The target is the HTH arsR-type domain-containing protein from Bacteroidota.

Target sequence: MVHTASFNNSIGFDEDLKIASSILRALAHPLRFKILNFINENDSVNVYSIYSVLNLDQSITSQQLRILREAGVVYTKRKGKEIFYSLQISQLKKIAEILSYFEKT

Starting nanobody (VHH), numbered sequentially along the chain shown: QVQLQESGGGLVQAGGSLRLSCTTSGLTSSIDIISWFRQAPGEEREFVGAISRAGGSTDYADSVKGRFTISRDNAKNTFYLQMNSLKTEDTAVYYCAAYILRARGRLVLKKYWGQGTQVTVSS

Every structure, contact and outcome described here is computed by a model, not measured in an experiment.

## Candidate 1: S52->N/L101->V

The first candidate combines S52->N in CDR2 with L101->V in CDR3, and the pair is predicted to diminish binding. Neither the template nor the candidate has a confidently modelled interface, so no contact can be compared. Both substitutions are modest: asparagine is a larger polar residue than serine, and valine a shorter nonpolar one than leucine. The loss cannot be assigned to either, and the starting design remains the template.

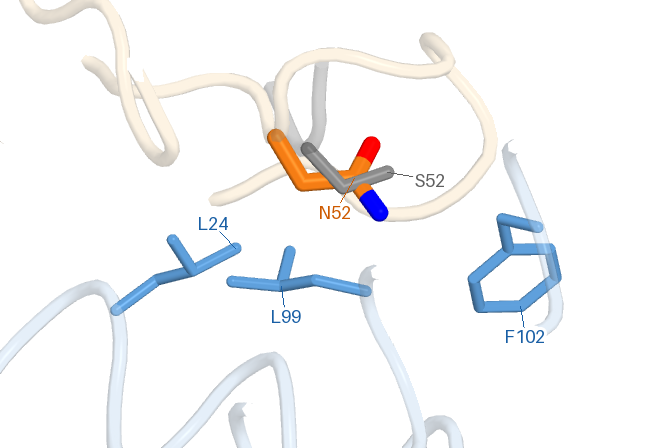
Close-up of S52->N, with the old side chain in gray, the new one in orange and target residues L24, L99 and F102 in blue. In every panel, a dashed line is a polar contact in that particular model; a bond that most other predictions lack is treated as absent in the text.

## Candidate 2: S57->L/K111->A

With S57->L in CDR2 and K111->A in CDR3, the candidate is predicted to boost binding. An interface can now be described: L57 packs against the target's A20 and F102, while A111 lies against F33. A plausible reason is that nonpolar side chains suit this nonpolar surface better than a polar serine and a charged lysine. The template had no reliable contacts for comparison, and the two changes are not separated. Both are carried forward.

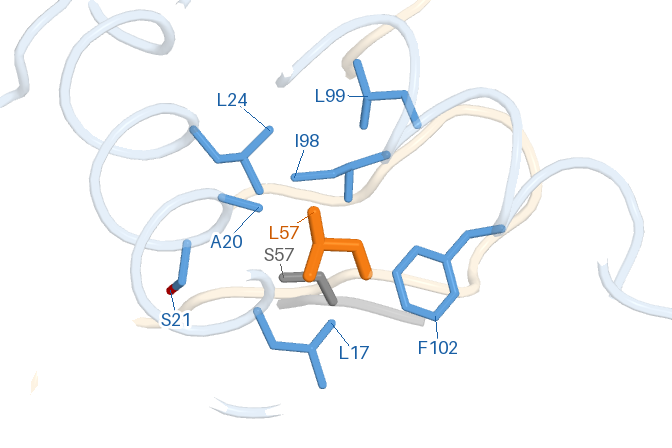
Close-up of S57->L, with target residues L17, A20, S21, L24, I98, L99 and F102.

## Candidate 3: L57->H/D59->S

Here L57->H and D59->S alter neighbouring parts of CDR2, and together they are predicted to leave binding about the same. In the template, L57 packs on A20 and F102, and D59 forms a hydrogen bond with S21 and a salt bridge with R25. H57 instead contacts L17 and A20, whereas S59 rests on S21 and L24 without the charge pairing. Elsewhere, the binder's L101 gains contact with A96. The new contacts may offset the lost ones, but the pair does not show how much each matters. The template keeps L57 and D59.

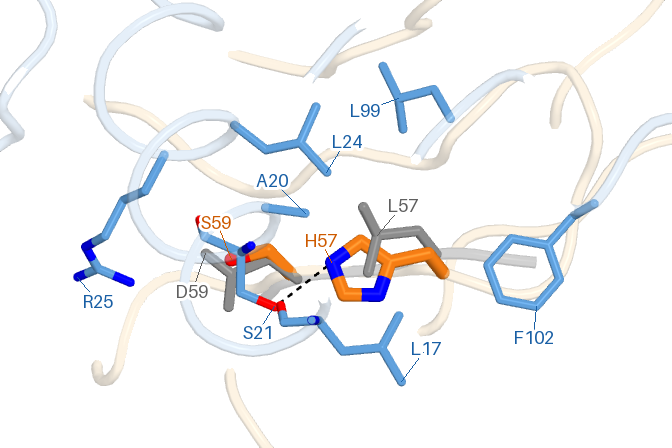
Close-up of L57->H/D59->S, with target residues L17, A20, S21, L24, R25, L99 and F102.

## Candidate 4: D32->W

The single substitution D32->W, in CDR1, is predicted to diminish binding sharply. D32 sits near the target's E103, an unfavourable proximity of like charges, so removing the aspartate might have been expected to help. Instead, the confident interface disappears from the model. Tryptophan's much greater bulk may be hard to accommodate here, though without a reliable pose the contacts cannot confirm this. D32 stays in the template.

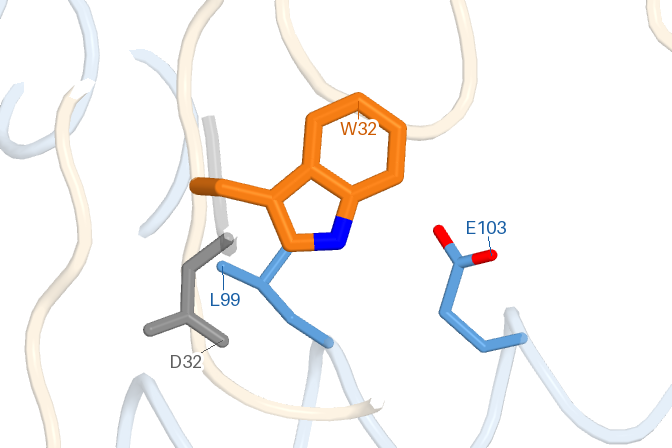
Close-up of D32->W, with target residues L99 and E103.

## Candidate 5: L57->S/L109->I

This candidate pairs L57->S in CDR2 with L109->I in CDR3; binding is predicted to diminish. In the template, L57 covers A20 and F102, and L109 packs among F33, L36, N37 and N40. Neither replacement has a confidently placed contact. Serine offers less nonpolar surface than leucine, while isoleucine is similar in size but differently branched. Either change could contribute, and their effects remain entangled. The template is unchanged.

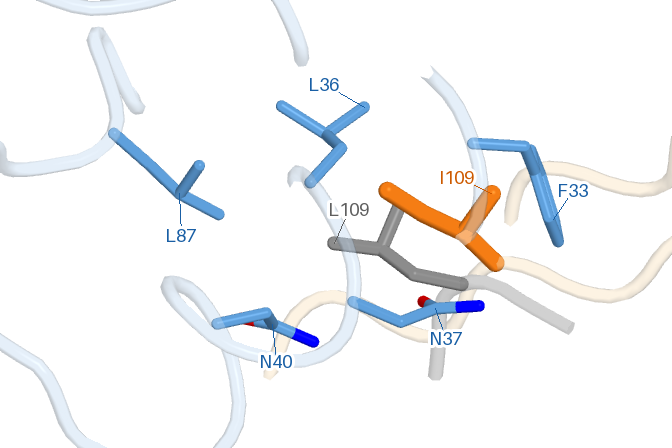
Close-up of L109->I, with target residues F33, L36, N37, N40 and L87.

## Candidate 6: Y99->L/L101->M

Two CDR3 substitutions, Y99->L and L101->M, are made together, and they are predicted to boost binding. Y99 packs on A28, H29 and F33 and its side chain hydrogen-bonds to the backbone of H29; L99 gives up that bond but still packs on A28 and F33. At position 101, leucine contacts L27 and F33, whereas methionine reaches L27, L92 and I95. Binder residue K65 also no longer lies near the like-charged R25. Methionine's long, flexible, nonpolar side chain may suit the helical surface, but the pair does not isolate its contribution. L99 and M101 enter the template.

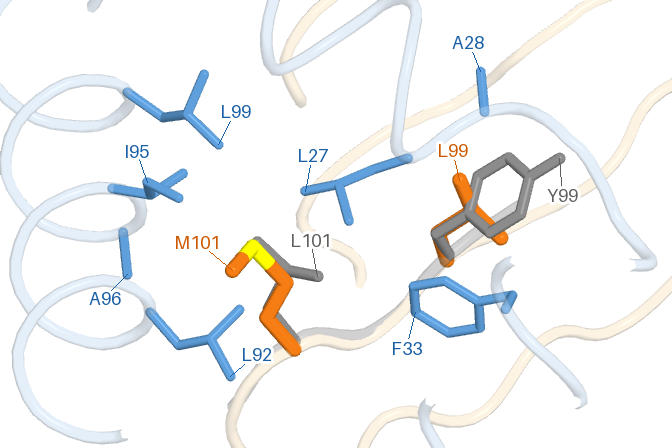
Close-up of Y99->L/L101->M, with target residues L27, A28, F33, L92, I95, A96 and L99.

## Candidate 7: A111->F

A111->F tests a large aromatic residue near the end of CDR3, and it is predicted to diminish binding. The template's alanine only grazes F33, while F111 packs fully against it. The added contact therefore does not explain the loss. One possible reason is that the aromatic ring is too bulky for the space available. Alanine remains at position 111.

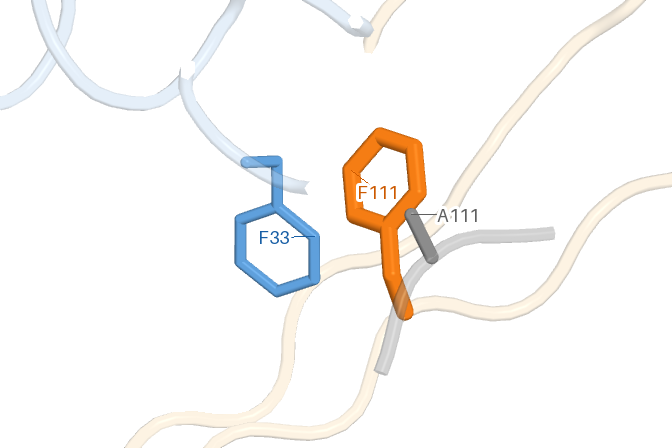
Close-up of A111->F, with target residue F33.

## Candidate 8: A50->V/A111->V

Valine replaces alanine at two positions, A50->V in CDR2 and A111->V in CDR3, and the combination is predicted to diminish binding. Position 50 keeps its packing on L24, and V111 makes fuller contact with F33. R53 gains a salt bridge with E103, and A54 gains packing on F102. Against this, L57 loses A20, L99 loses F33 and M101 loses L27. The extra bulk may disturb these neighbouring nonpolar contacts, but the pair cannot show which valine is responsible. Neither is carried forward.

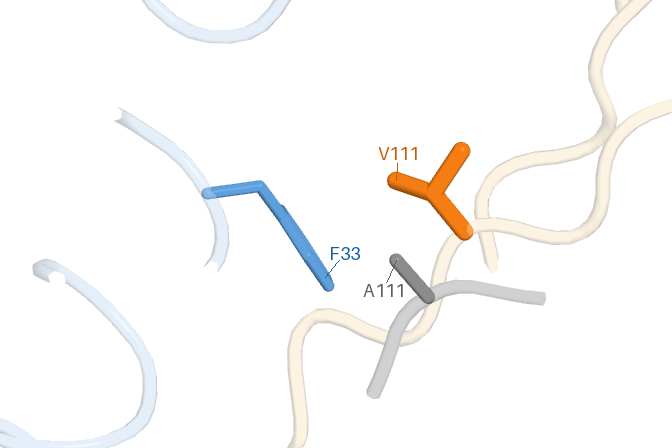
Close-up of A111->V, with target residue F33.

## Candidate 9: L107->F

In CDR3, L107->F is predicted to diminish binding. L107 packs on I89 and L92; F107 retains both and adds L87, but the modelled pose shifts. Greater nonpolar contact at this one position is evidently not enough. The larger ring may fit only by displacing the binder, an inference consistent with the shift. The template retains L107.

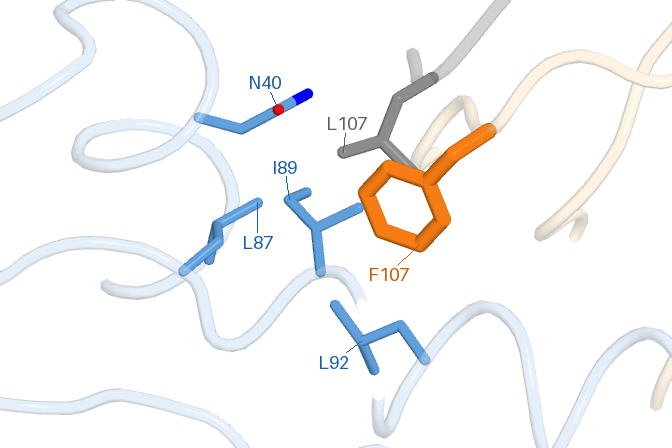
Close-up of L107->F, with target residues N40, L87, I89 and L92.

## Candidate 10: A111->K

A111->K restores the residue found in the starting design, now in the context of the current template, and is predicted to diminish binding strongly. K111 packs on F33, and its side chain hydrogen-bonds to the backbone of L27. A54 also gains F102 and R102 gains a hydrogen bond to S100, while L57 loses A20. These mostly added contacts do not account for the outcome. A long, charged side chain may simply be poorly suited to a largely nonpolar setting. A111 is kept.

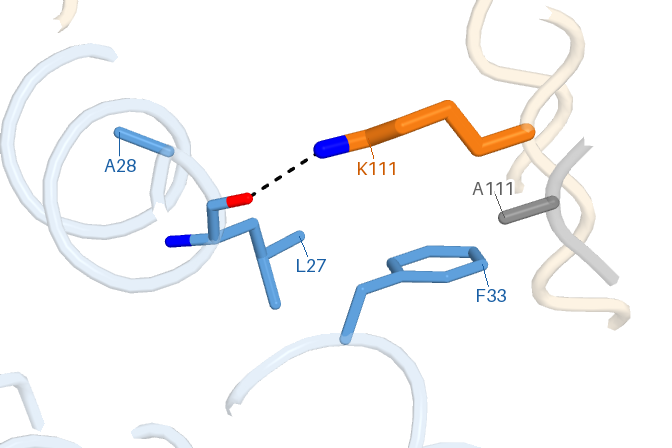
Close-up of A111->K, with target residues L27, A28 and F33.

## Candidate 11: M101->W

At the centre of CDR3, M101->W is predicted to diminish binding. Both side chains pack on L27, L92 and I95. The candidate even gains a salt bridge between R53 and E103, and packing of A103 on K93. The listed contacts thus leave the loss unexplained; tryptophan's bulk and rigidity may make it a poorer fit than flexible methionine. M101 remains in place.

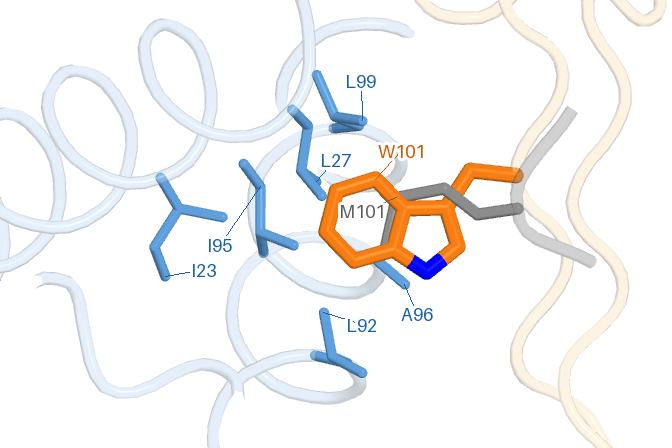
Close-up of M101->W, with target residues I23, L27, L92, I95, A96 and L99.

## Candidate 12: L109->F

L109->F, also in CDR3, is predicted to boost binding by a large margin. L109 packs on F33, L36, N37 and N40. F109 keeps all of these and extends to L87, on a target strand, and to L92, on a helix. The larger aromatic side chain probably buries more nonpolar surface. As the only substitution made, it can be credited with the gain, and F109 joins the template.

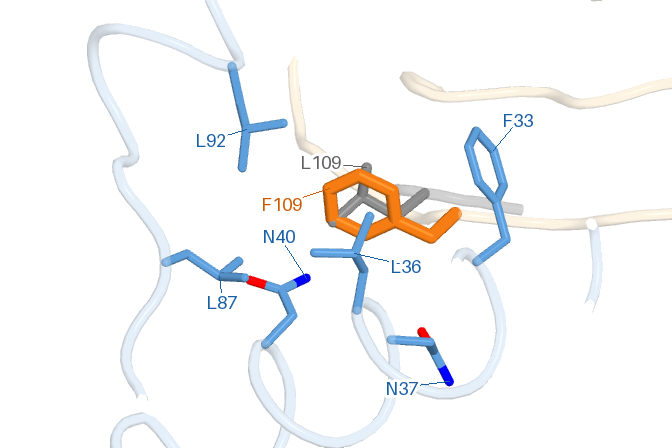
Close-up of L109->F, with target residues F33, L36, N37, N40, L87 and L92.

## Candidate 13: D32->S/A50->G

Smaller side chains enter at two positions, D32->S in CDR1 and A50->G in CDR2, and binding is predicted to diminish. Position 32 touches L99 only lightly before and after. A50 packs on L24, but G50 merely grazes it. Nearby, S35 loses its packing on A28 while F47 gains contact with that residue. Reduced nonpolar contact at position 50 may contribute, though the effect of D32->S is not isolated. The template stands.

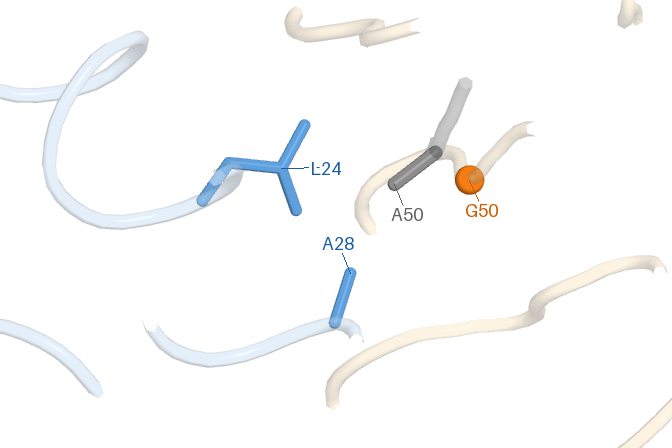
Close-up of A50->G, with target residues L24 and A28.

## Candidate 14: R53->Y/A111->V

R53->Y in CDR2 joins A111->V in CDR3, and the pair is predicted to diminish binding. R53 packs on E103 and forms a salt bridge with it; Y53 has no steady target contact. A111 rests on P30, while V111 reaches both P30 and F33. S35 loses A28, and L99 loses P30. The missing charge pairing and the added bulk at position 111 are both possible causes, but they cannot be separated. R53 and A111 are retained.

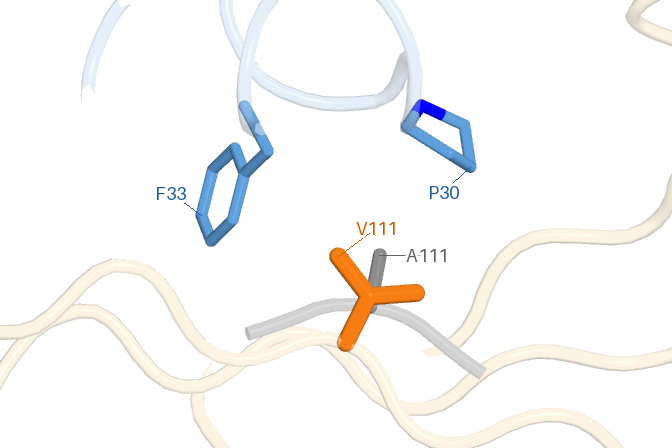
Close-up of A111->V, with target residues P30 and F33.

## Candidate 15: R53->T/M101->L

For R53->T in CDR2 with M101->L in CDR3, binding is predicted to stay about the same. T53 has no steady target contact, so the salt bridge with E103 is lost again. M101 packs on L27, F33, L92, I95 and A96, whereas L101 keeps only F33 and A96. The outcome is milder than these losses suggest, and the contacts do not explain why. The salt bridge, at least, does not look indispensable. The template keeps R53 and M101.

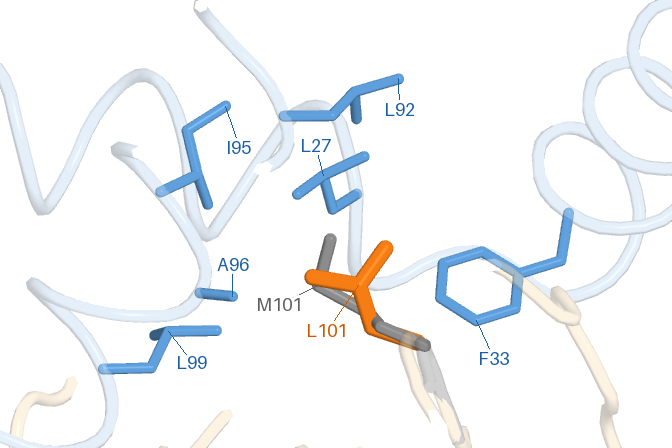
Close-up of M101->L, with target residues L27, F33, L92, I95, A96 and L99.

## Candidate 16: I33->Y/L107->V

I33->Y in CDR1 and L107->V in CDR3 are together predicted to diminish binding severely. I33 packs on L24, L27, A28 and L99, but Y33 retains only L24. V107 keeps the backbone hydrogen bond to N40 and the contact with L92, but loses I89. S35 also loses its hydrogen bond to the backbone of A28, and D32 again lies near like-charged E103. Loss of nonpolar contact at both positions is a likely contributor, in unknown shares. Neither substitution is adopted.

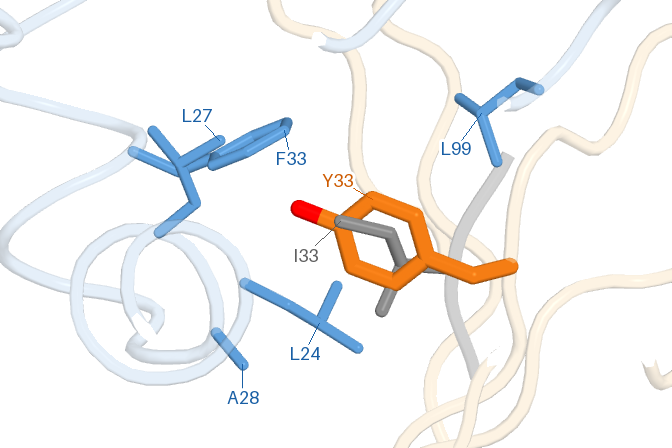
Close-up of I33->Y, with target residues L24, L27, A28, F33 and L99.

## Candidate 17: G55->I/K110->L

Nonpolar residues replace G55 in CDR2 and K110 in CDR3, and this candidate, G55->I/K110->L, is predicted to boost binding. G55 has no steady target contact, whereas I55 packs on F102. Position 110 only grazes F33 before and after. R102 gains hydrogen bonds to S100 and the backbone of A96, although A50 loses L24. The new nonpolar contact at F102 may help, but the pair leaves the credit shared. Both substitutions are carried forward.

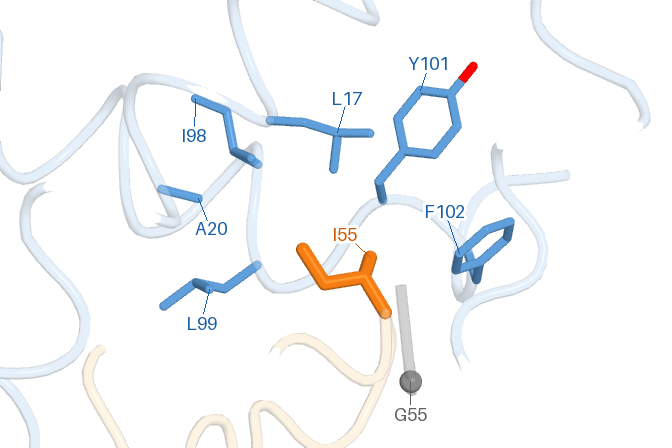
Close-up of G55->I, with target residues L17, A20, I98, L99, Y101 and F102.

## The best design and what the target favours

Candidate 17 is the best design overall, with binding predicted to be far stronger than that of the starting design. It carries G55->I, S57->L, Y99->L, L101->M, L109->F, K110->L and K111->A.

Final nanobody sequence: QVQLQESGGGLVQAGGSLRLSCTTSGLTSSIDIISWFRQAPGEEREFVGAISRAIGLTDYADSVKGRFTISRDNAKNTFYLQMNSLKTEDTAVYYCAALIMRARGRLVFLAYWGQGTQVTVSS

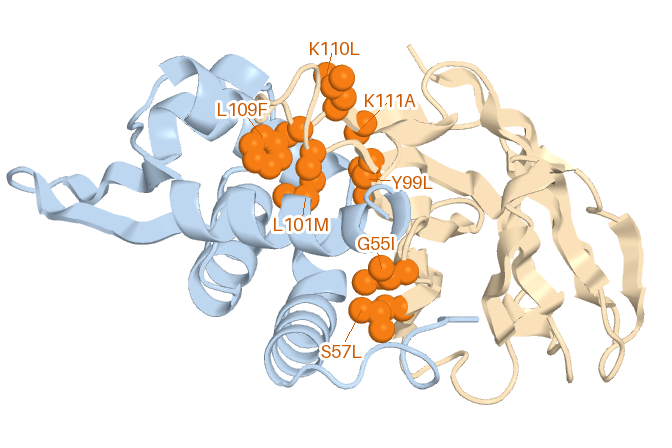
The whole final complex, with the target in pale blue, the binder in pale orange and the side chains that differ from the start as orange spheres.

The predictions favour a largely nonpolar CDR3 surface against the target's helices. The clearest lesson is at position 109, where phenylalanine covers F33, L36, N37, N40, L87 and L92. Position 107 favours leucine: phenylalanine alone fares worse, and valine appears in a losing pair. Position 101 suits a flexible nonpolar side chain; methionine and leucine both look workable, whereas tryptophan does not. Leucine at 99 belongs to a successful pair, so its own value is less certain.

Position 111 favours small alanine. Phenylalanine and lysine each fare worse alone, and valine appears only in losing pairs. In CDR1, I33 covers L24, L27, A28 and L99, and tyrosine there accompanies a severe loss. Tryptophan at 32 is best avoided, despite the nearby like charge of E103.

In CDR2, nonpolar residues at 55 and 57 can meet F102 and A20, though their benefits come from paired substitutions. The salt bridges from R53 to E103 and from D59 to R25 match the target's charges, but each can be lost within a pair without a clear predicted penalty. Overall, the predictions favour well-fitted nonpolar contact over sheer bulk, with charge pairing in a supporting role at the edges.